# A nanobody interface across the helix and strand of a serine hydrolase

This site on a serine hydrolase domain-containing protein from leotiomyceta poses a mixed chemical problem. A charged helix lies near a strand bearing tyrosines and accessible backbone groups, so a binder has to cover nonpolar surface while replacing the hydrogen bonds that polar atoms would otherwise make with water.

Target sequence: MDMLNPDDVDSAEREILQIAAEEGPFDGILGYSQGATLAAQVLIRYANENPFAAVDEMPFRFAVFINGATPGGLFALPDSEKPPQRVPLENIPEAALLFSVMKTTAGTTRLWPGRLSDGRGILTDGEVGMKLWNVDLDGIQIHVPTLHVRCLDDKSDYGEGLEKLCEPTLMSNYYHNNGHDFPRGNNELSTIAQLIRTTAERAL

Starting nanobody (VHH): QVQLQESGGGLVQPGGSLRLSCAASGDNLIIIRSGWYRQSPGKQRELVATIGLRGSEYHVYSVKGRFTISRENAKNAWYLQMNSLKPEDTGVYYCHANFDGEPSSWGQGTQVTVSS

In silico complex, binder last:
């Protein structure tokens, strides 16, 4: 699967949800790096497609995000936004993060930077937009218990954007010192395991 | 369990201001995200504002522009400046914090009443 292609991202989200429907219910979902970001995207997608689903109707009742980033979202541009205002790349300060999170290249998908009427920066082909979820525009998006495992010294740490989208009273946190790599120390793994148990217990 | 202490609630007229304070007790605490919640009579407790370790703020729409959250890391404290208060802001305000590697904690609550 190519996480740099919007169609592959959409397919991955649908495949994860289909696995949950066919082989679930599952108690939780755990993701690492791009997998953490994808797990967040799946949760947000399901909640938006099922706005009246009860907590026990969610495909995953808790989540663990290890070195995750701000989740992105695909959307069809409304006709009133077509064509979006094209803007120079340097005028969208979030563009580097959009590329990082969505893992796309302009040359691969012919995406270009645009701006919606509400001021939101996007990448688009004129029909489909790619955005970052933003708590200031979108509010809290993840309402299941979550554990956030992050390295604050990592130059690639975009995890605060994901953290802000999650309900704080259902959140646990662990900061590690292994850069973008998976935490590997015995004490770290033991602490993370306990925090996973705590997070799962909140979902009961 | 980390203990949180709120202060600063009270009675105020519509259009007035209050400043809430919360302090966490403990040595070597790392506060990840701290915030304020409120509960009006007969309603569920709801989020008001949060602030992260790096100072990143979030305010719910109903208080945006009127309330400002801030934190003071040296004192393990955070604050809610509430301006242009309305009767619908009446409720019990609770502070909350997430810590690195520890369970989260709630304060006991402080009453805010906005009435003529």
């Amino acid at each position: 699967m190519d996480m740099l292609n919007p169609d592959d991202v959409d397919s991955a989200e649908r495949e994860i949800l289909q696995i949950a429907a066919e082989e679930g219910p599952f108690d939780g979902i755990l993701g690492y790096s791009q997998g953490a970001t994808l797990a967040a995207q799946v949760l947000i997608r399901y909640a938006n497609e099922n706005p009246f689903a009860a907590v026990d109707e969610m495909p995953f009742r808790f989540a663990v995000f290890i070195n995750g980033a701000t989740p992105g979202g695909l959307f069809a541009l409304p006709d009133s936004e077509k064509p979006p205002q094209r803007v120079p790349l340097e005028n969208i300060p979030e563009a580097a993060l959009l590329f990082s999170v969505m893992k796309t290249t302009a040359g691969t998908t012919r995406l270009w930077p645009g701006r919606l009427s509400d001021g939101r920066g996007i990448l688009t082909d004129g029909e489909v937009g790619m955005k970052l979820w933003n708590v200031d525009l979108d509010g809290i998006q993840i309402h299941v218990p979550t554990l956030h495992v992050r390295c604050l010294d990592d130059k690639s740490d975009y995890g605060e954007g994901l953290e802000k989208l999650c309900e704080p009273t259902l959140m646990s946190n662990y900061y590690h010192n292994n850069g973008h790599d998976f935490p590997r120390g015995n004490n770290e793994l033991s602490t993370i395991a306990q925090l996973i148990r705590t997070t799962a217990e909140r979902a009961l | 369990q980390v203990q949180l202490q709120e202060s600063g609630g009270g009675l105020v007229q519509p259009g007035g201001s209050l400043r809430l304070s919360c302090a966490a007790s403990g040595d070597n605490l790392i506060i990840i995200r701290s915030g304020w919640y409120r509960q009006s009579p007969g309603k569920q407790r709801e989020l008001v504002a949060t602030i992260g370790l790096r100072g990143s703020e979030y305010h719910v729409y109903s208080v945006k522009g009127r309330f400002t959250i801030s934190r003071e890391n040296a004192k393990n404290a955070w604050y809610l400046q509430m301006n242009s208060l309305k009767p619908e802001d009446t409720g019990v305000y609770y502070c909350h914090a997430n810590f690195d590697g520890e369970p989260s904690s709630w304060g006991q609550g402080t009453q805010v009443t906005v009435s003529s």

All structures here are generated by models, and all binding effects are predicted from them rather than measured. Numbering is sequential along each chain and follows no antibody scheme. The residues named below belong to the binder up to position 106 and to the target from 135 onward.

At the start, the binder's CDR1 loop spans the target's helix (Glu160, Glu163) and strand (Asn173, Tyr175). CDR2 reaches from Val135 to Leu152, CDR3 bonds to the strand's backbone, and the framework covers Thr169. Each step mutates the current lead, the best design so far.

## The CDR3 and CDR2 contacts

Step 1 makes D100Q in CDR3, and the variant's affinity is estimated to be close to that of the current lead. Glutamine keeps the aspartate's hydrogen bond to the target's Tyr175 backbone and adds packing against Tyr174 and Tyr175. Elsewhere, binder Tyr58 gains contact with Asp136, but the salt bridges from Arg33 to Glu163 and from Arg54 to Asp157 disappear. Gains and losses may cancel, and the mutation is not kept.

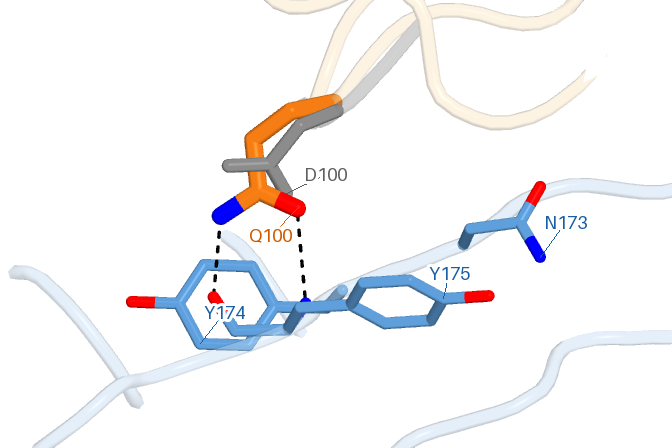
D100Q, with the old side chain in gray, the new one in orange and target Asn173, Tyr174 and Tyr175 in blue. These views use one predicted model apiece and draw its polar contacts as dashes; only those that persist from model to model count as bonds in the text.

With Y58W in CDR2, step 2, affinity will probably fall sharply. Tyr58 rests on the target's Val135, whereas the tryptophan variant cannot be placed reliably on the target. The larger ring may not fit there, and tyrosine stays.

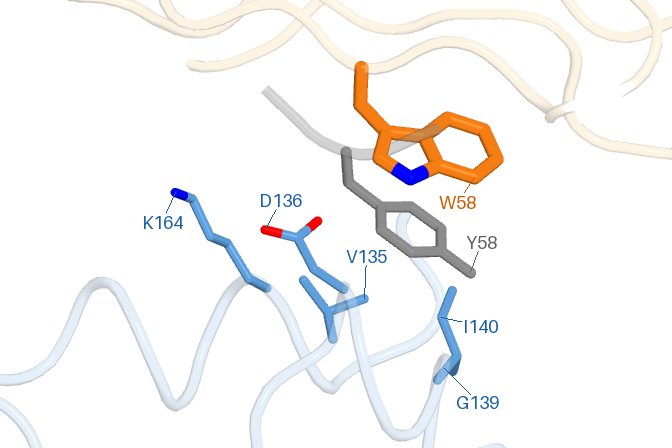
Y58W beside target Val135, Asp136 and Ile140.

Step 3 pairs R54K with S56N in CDR2, and the variant is predicted to engage the target far less strongly than the current lead. Arg54, though close to the like charge of target Arg150, forms a salt bridge with Asp157 and bonds to the Leu152 backbone, while Ser56 bonds to Lys164. No dependable pose emerges for the variant. Both swaps preserve charge and polarity, so altered reach or geometry may be responsible.

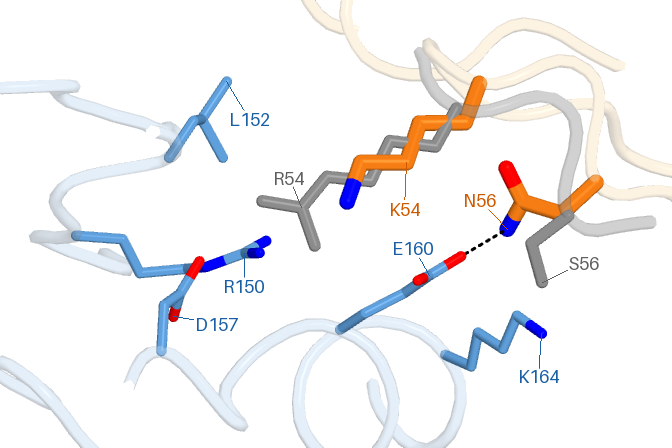
R54K and S56N with target Arg150, Leu152, Asp157 and Lys164.

Step 4 combines G52E in CDR2 with N98L in CDR3, giving what is expected to be a much worse binder than the current lead. Gly52 only grazes the target's Glu160, and Asn98 bonds to the backbone of Pro168 and Met171. The variant's placement is uncertain. Glutamate could be repelled by Glu160, and leucine cannot make the side-chain hydrogen bonds, so either could contribute.

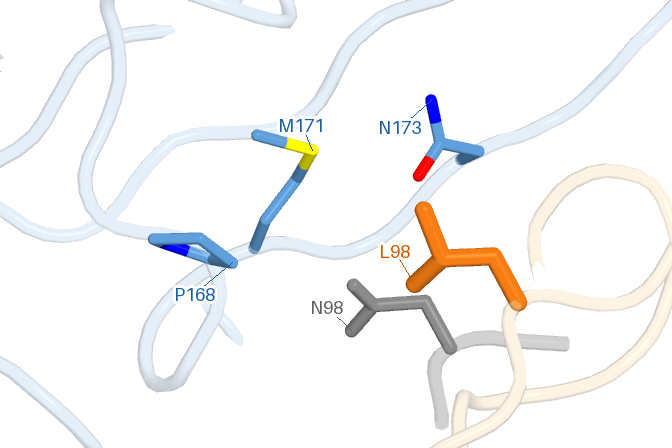
N98L near target Pro168, Met171 and Asn173.

Step 5 introduces S56Y and E57Q in CDR2, and affinity is estimated to be far below the current lead's. Ser56 offers a compact hydroxyl to target Lys164, while Glu57 only brushes Asp136 and Lys164. Tyrosine may be too long to take over that bond, but no trustworthy complex is available to check this.

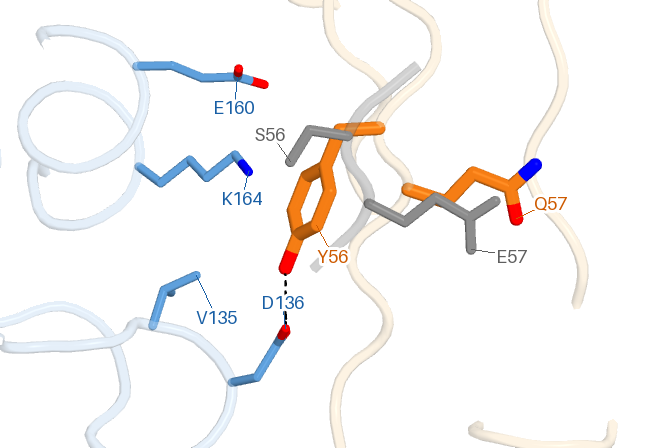
S56Y and E57Q with target Asp136, Glu160 and Lys164.

With R54P and E57V in CDR2, step 6, affinity will probably drop steeply. Proline cannot reproduce the bonds from Arg54 to the target's Leu152 and Asp157, and both it and the branched valine could distort the loop. The variant has no well-defined binding mode, and the starting design remains the current lead.

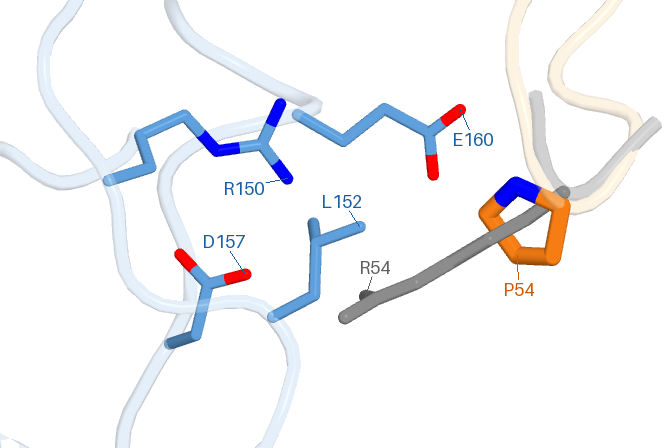
R54P laid onto the earlier design's pose, near target Arg150, Leu152 and Asp157.

## The base of CDR3

Step 7 makes N98L alone, and the variant is modelled as engaging the target far less strongly than the current lead. Its pose is unresolved, so this mutation is enough to reproduce the result of step 4, leaving the effect of G52E unknown. Leucine is similar in size to asparagine, which suggests that what matters is the amide's bonding to the target backbone at Pro168 and Met171.

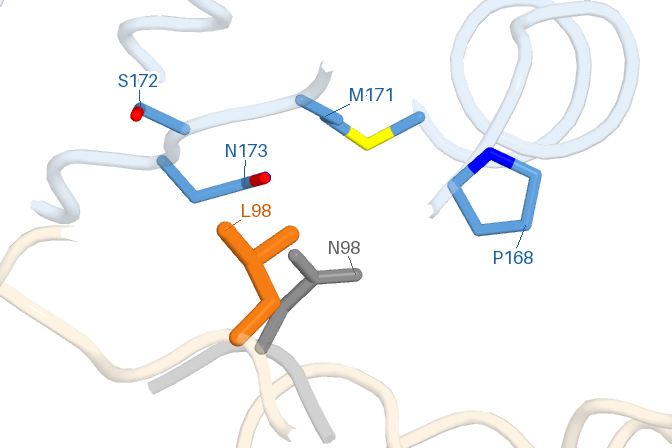
N98L with target Pro168, Met171, Ser172 and Asn173.

The H96L variant of step 8 is predicted to be a much worse binder than the current lead. His96 lies against the target's Thr169, as do framework Tyr37 and Trp106. With leucine, no convincing complex forms, perhaps because this cluster needs a flat or polar side chain. Neither leucine is carried forward.

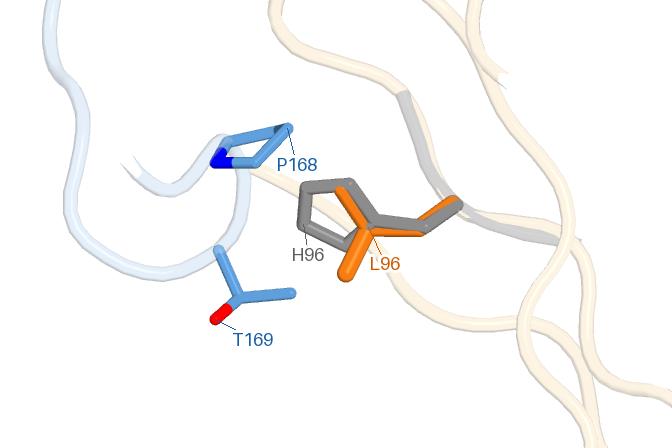
H96L laid onto the earlier design's pose, beside target Pro168 and Thr169.

## The helix, the strand and their flanks

Step 9 brings I30R and I32V into CDR1, and affinity is estimated to be higher than the current lead's. Ile30 has no stable contact, whereas Arg30 lies against the target's Tyr175, and the smaller Val32 preserves packing on Asn173 and Tyr175. Binder Arg54 also loses both its unfavorable proximity to Arg150 and its salt bridge with Asp157. Arginine often sits well on aromatic rings, but the gain cannot be assigned to either mutation alone. Both are carried forward.

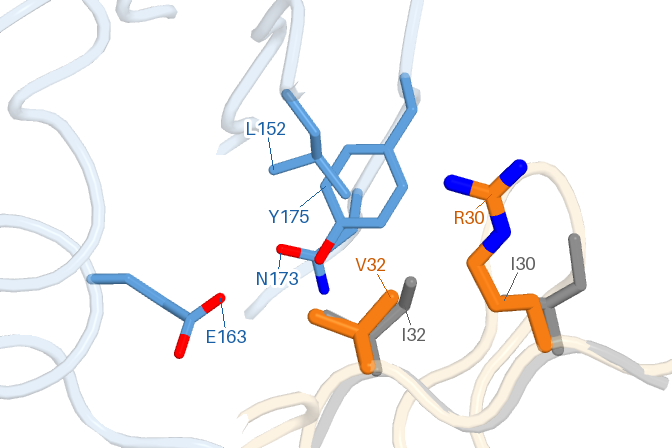
I30R and I32V with target Leu152, Asn173 and Tyr175.

With Y58T in CDR2 and D100Y in CDR3, step 10, affinity will probably decrease greatly. In the current lead, Tyr58 covers the target's Val135 and Asp136, and Asp100 touches Tyr175 and bonds to its backbone. The variant cannot be positioned with any certainty and is dropped. Threonine may cover too little, or the new tyrosine may crowd the strand.

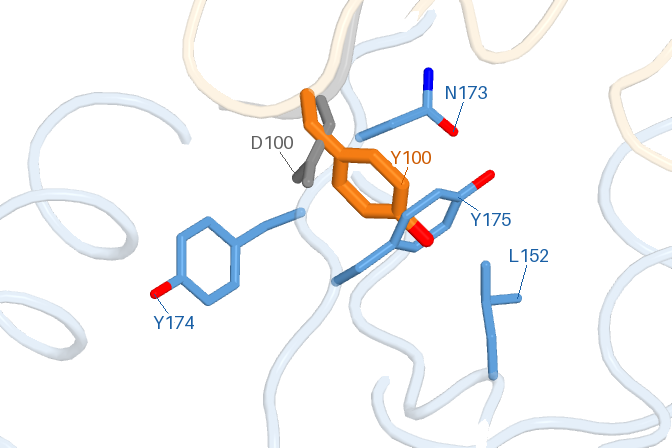
D100Y laid onto the earlier design's pose, near target Asn173, Tyr174 and Tyr175.

Step 11 joins R33W in CDR1 to G101A in CDR3, and the variant is predicted to engage the target more strongly than the current lead. The salt bridges from Arg33 to the target's Glu160 and Glu163 give way to an indole that lies across Glu160, Glu163 and Lys164 and hydrogen-bonds to Glu163. These charged residues have nonpolar stems, which can suit a broad ring. Ala101 keeps the backbone-to-backbone bond with Asn173 and adds contact with Tyr174. Either change may help, and both enter the current lead.

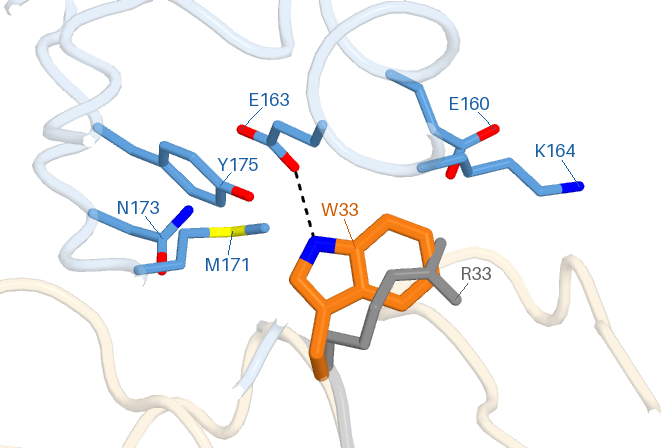
R33W beside target Glu160, Glu163 and Lys164.

Step 12, W33H, yields what is computed to be a much worse binder than the current lead. Histidine still bonds to the target's Glu163 and now touches Met171, while binder Leu53 picks up Leu152, but the packing across the helix is gone. The hydrogen bond alone thus appears insufficient, and Trp33 stays.

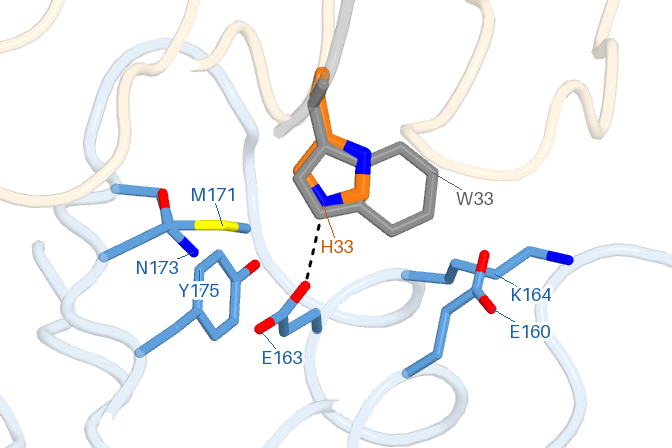
W33H with target Glu160, Glu163, Lys164 and Met171.

## From the strand to the edges of the site

Step 13 makes N98L and D100S in CDR3, and affinity is estimated to be far lower than the current lead's. Asn98 bonds to the target backbone at Pro168 and Met171, and Asp100 does so at Tyr175. As with the earlier Leu98 variants, no reliable pose results, so little can be inferred about serine.

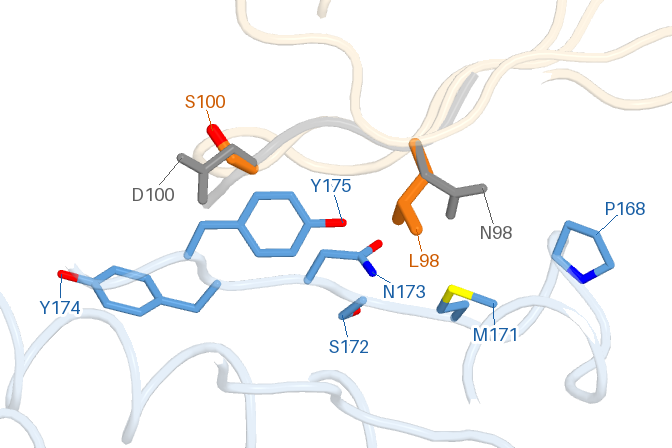
N98L and D100S laid onto the earlier design's pose, with target Pro168, Met171 and Tyr175.

With R30W in CDR1 and F99N in CDR3, step 14, affinity will probably fall a long way. In the current lead, Arg30 only skims the target's Leu152 and Tyr175, and Phe99 hardly meets Asn173. Such light contacts do not explain the loss or the variant's uncertain placement. Neither mutation is kept.

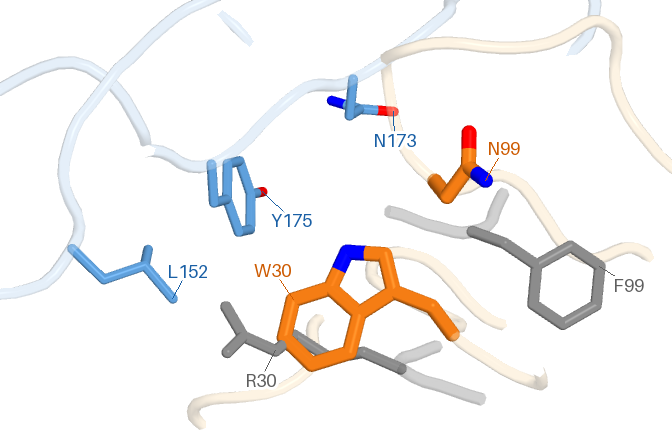
R30W and F99N near target Leu152, Asn173 and Tyr175.

Step 15 makes A101N in CDR3, and the variant is expected to engage the target less strongly than the current lead. Asparagine retains both the backbone bond to target Asn173 and the packing on Tyr174, so the contacts offer no explanation. Partly burying a larger, polar group might carry a cost. Alanine stays.

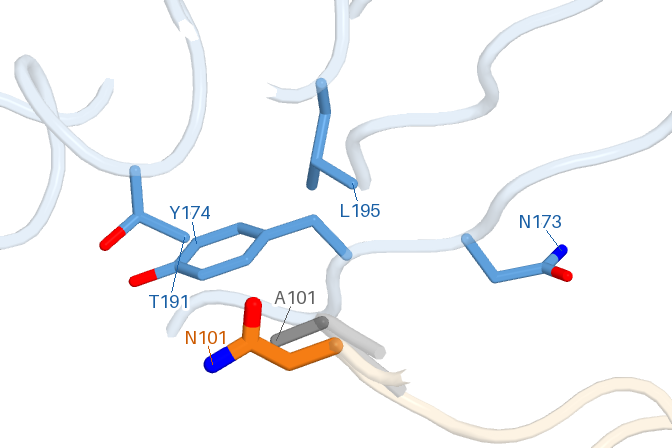
A101N with target Asn173, Tyr174, Thr191 and Leu195.

Step 16 applies D100Q to the present background, and the variant is predicted to be a better binder than the current lead. Glutamine keeps the packing and backbone bond at target Tyr175 and extends to Tyr174, although binder Asn98 loses its bond to Met171. Gln100 makes the same contacts in step 1 without a net gain, so its value seems to depend on the surrounding design, perhaps because no salt bridges are lost this time. It is carried forward.

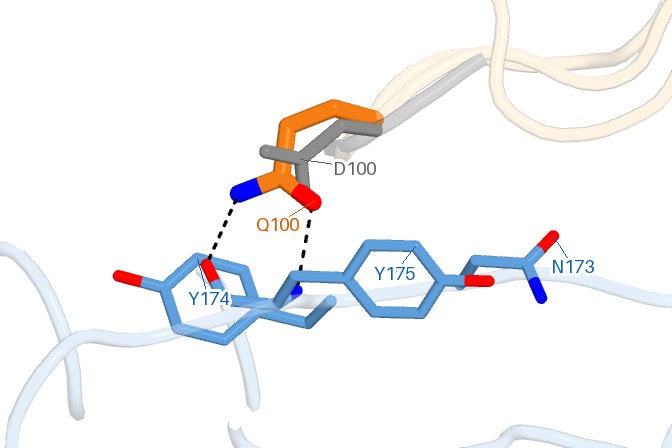
D100Q beside target Asn173, Tyr174 and Tyr175.

Step 17 combines E57T in CDR2 with F99I in CDR3, and affinity is estimated to be about that of the current lead. Position 57 bonds to target Lys164 through its backbone, which threonine can also do. Ile99 gives up a marginal contact with Asn173, while binder Trp33 and His96 gain packing on Met171 and Pro168, respectively. These shifts appear to count for little, and the current lead is unchanged.

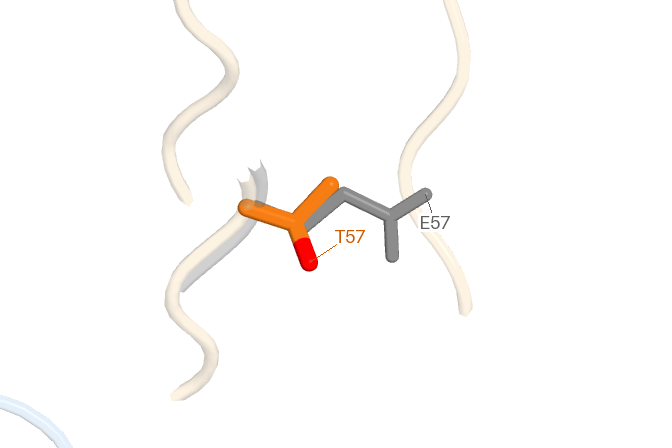
E57T, with no target residue close enough to be drawn.

## The whole interface

The best design overall comes from step 16 and carries I30R, I32V, R33W, D100Q and G101A. Its interface is modelled with confidence, and it is predicted to bind far better than the starting design.

Final sequence: QVQLQESGGGLVQPGGSLRLSCAASGDNLRIVWSGWYRQSPGKQRELVATIGLRGSEYHVYSVKGRFTISRENAKNAWYLQMNSLKPEDTGVYYCHANFQAEPSSWGQGTQVTVSS

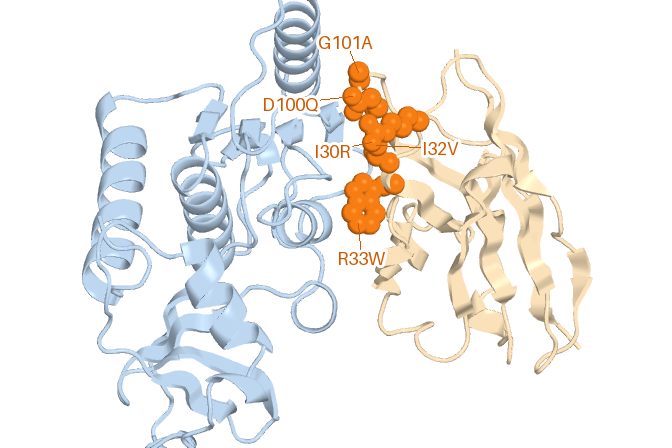
The final complex, with the target in pale blue, the binder in pale orange and side chains that differ from the start as orange spheres.

On the target's helix, the predictions favor a broad aromatic side chain that can also donate a hydrogen bond, as binder Trp33 does. Along the strand and the loop before it, they favor amides that meet the target's backbone, Asn98 at Pro168 and Gln100 at Tyr175, with a small Ala101 against Tyr174. Arg30 and Val32, favored as a pair, complete the cover of Tyr175.

The predictions also favor keeping binder His96 on Thr169 and Tyr58 on Val135 and Asp136. Arg54, which ends up at Leu152 and in a salt bridge with Asp153, and Ser56, at Lys164, look worth preserving too, though that evidence comes only from paired mutations. Positions 57 and 99 tolerate threonine and isoleucine together. The changes to avoid are leucine at 96 or 98, histidine at 33, tryptophan at 58 and, less severely, asparagine at 101.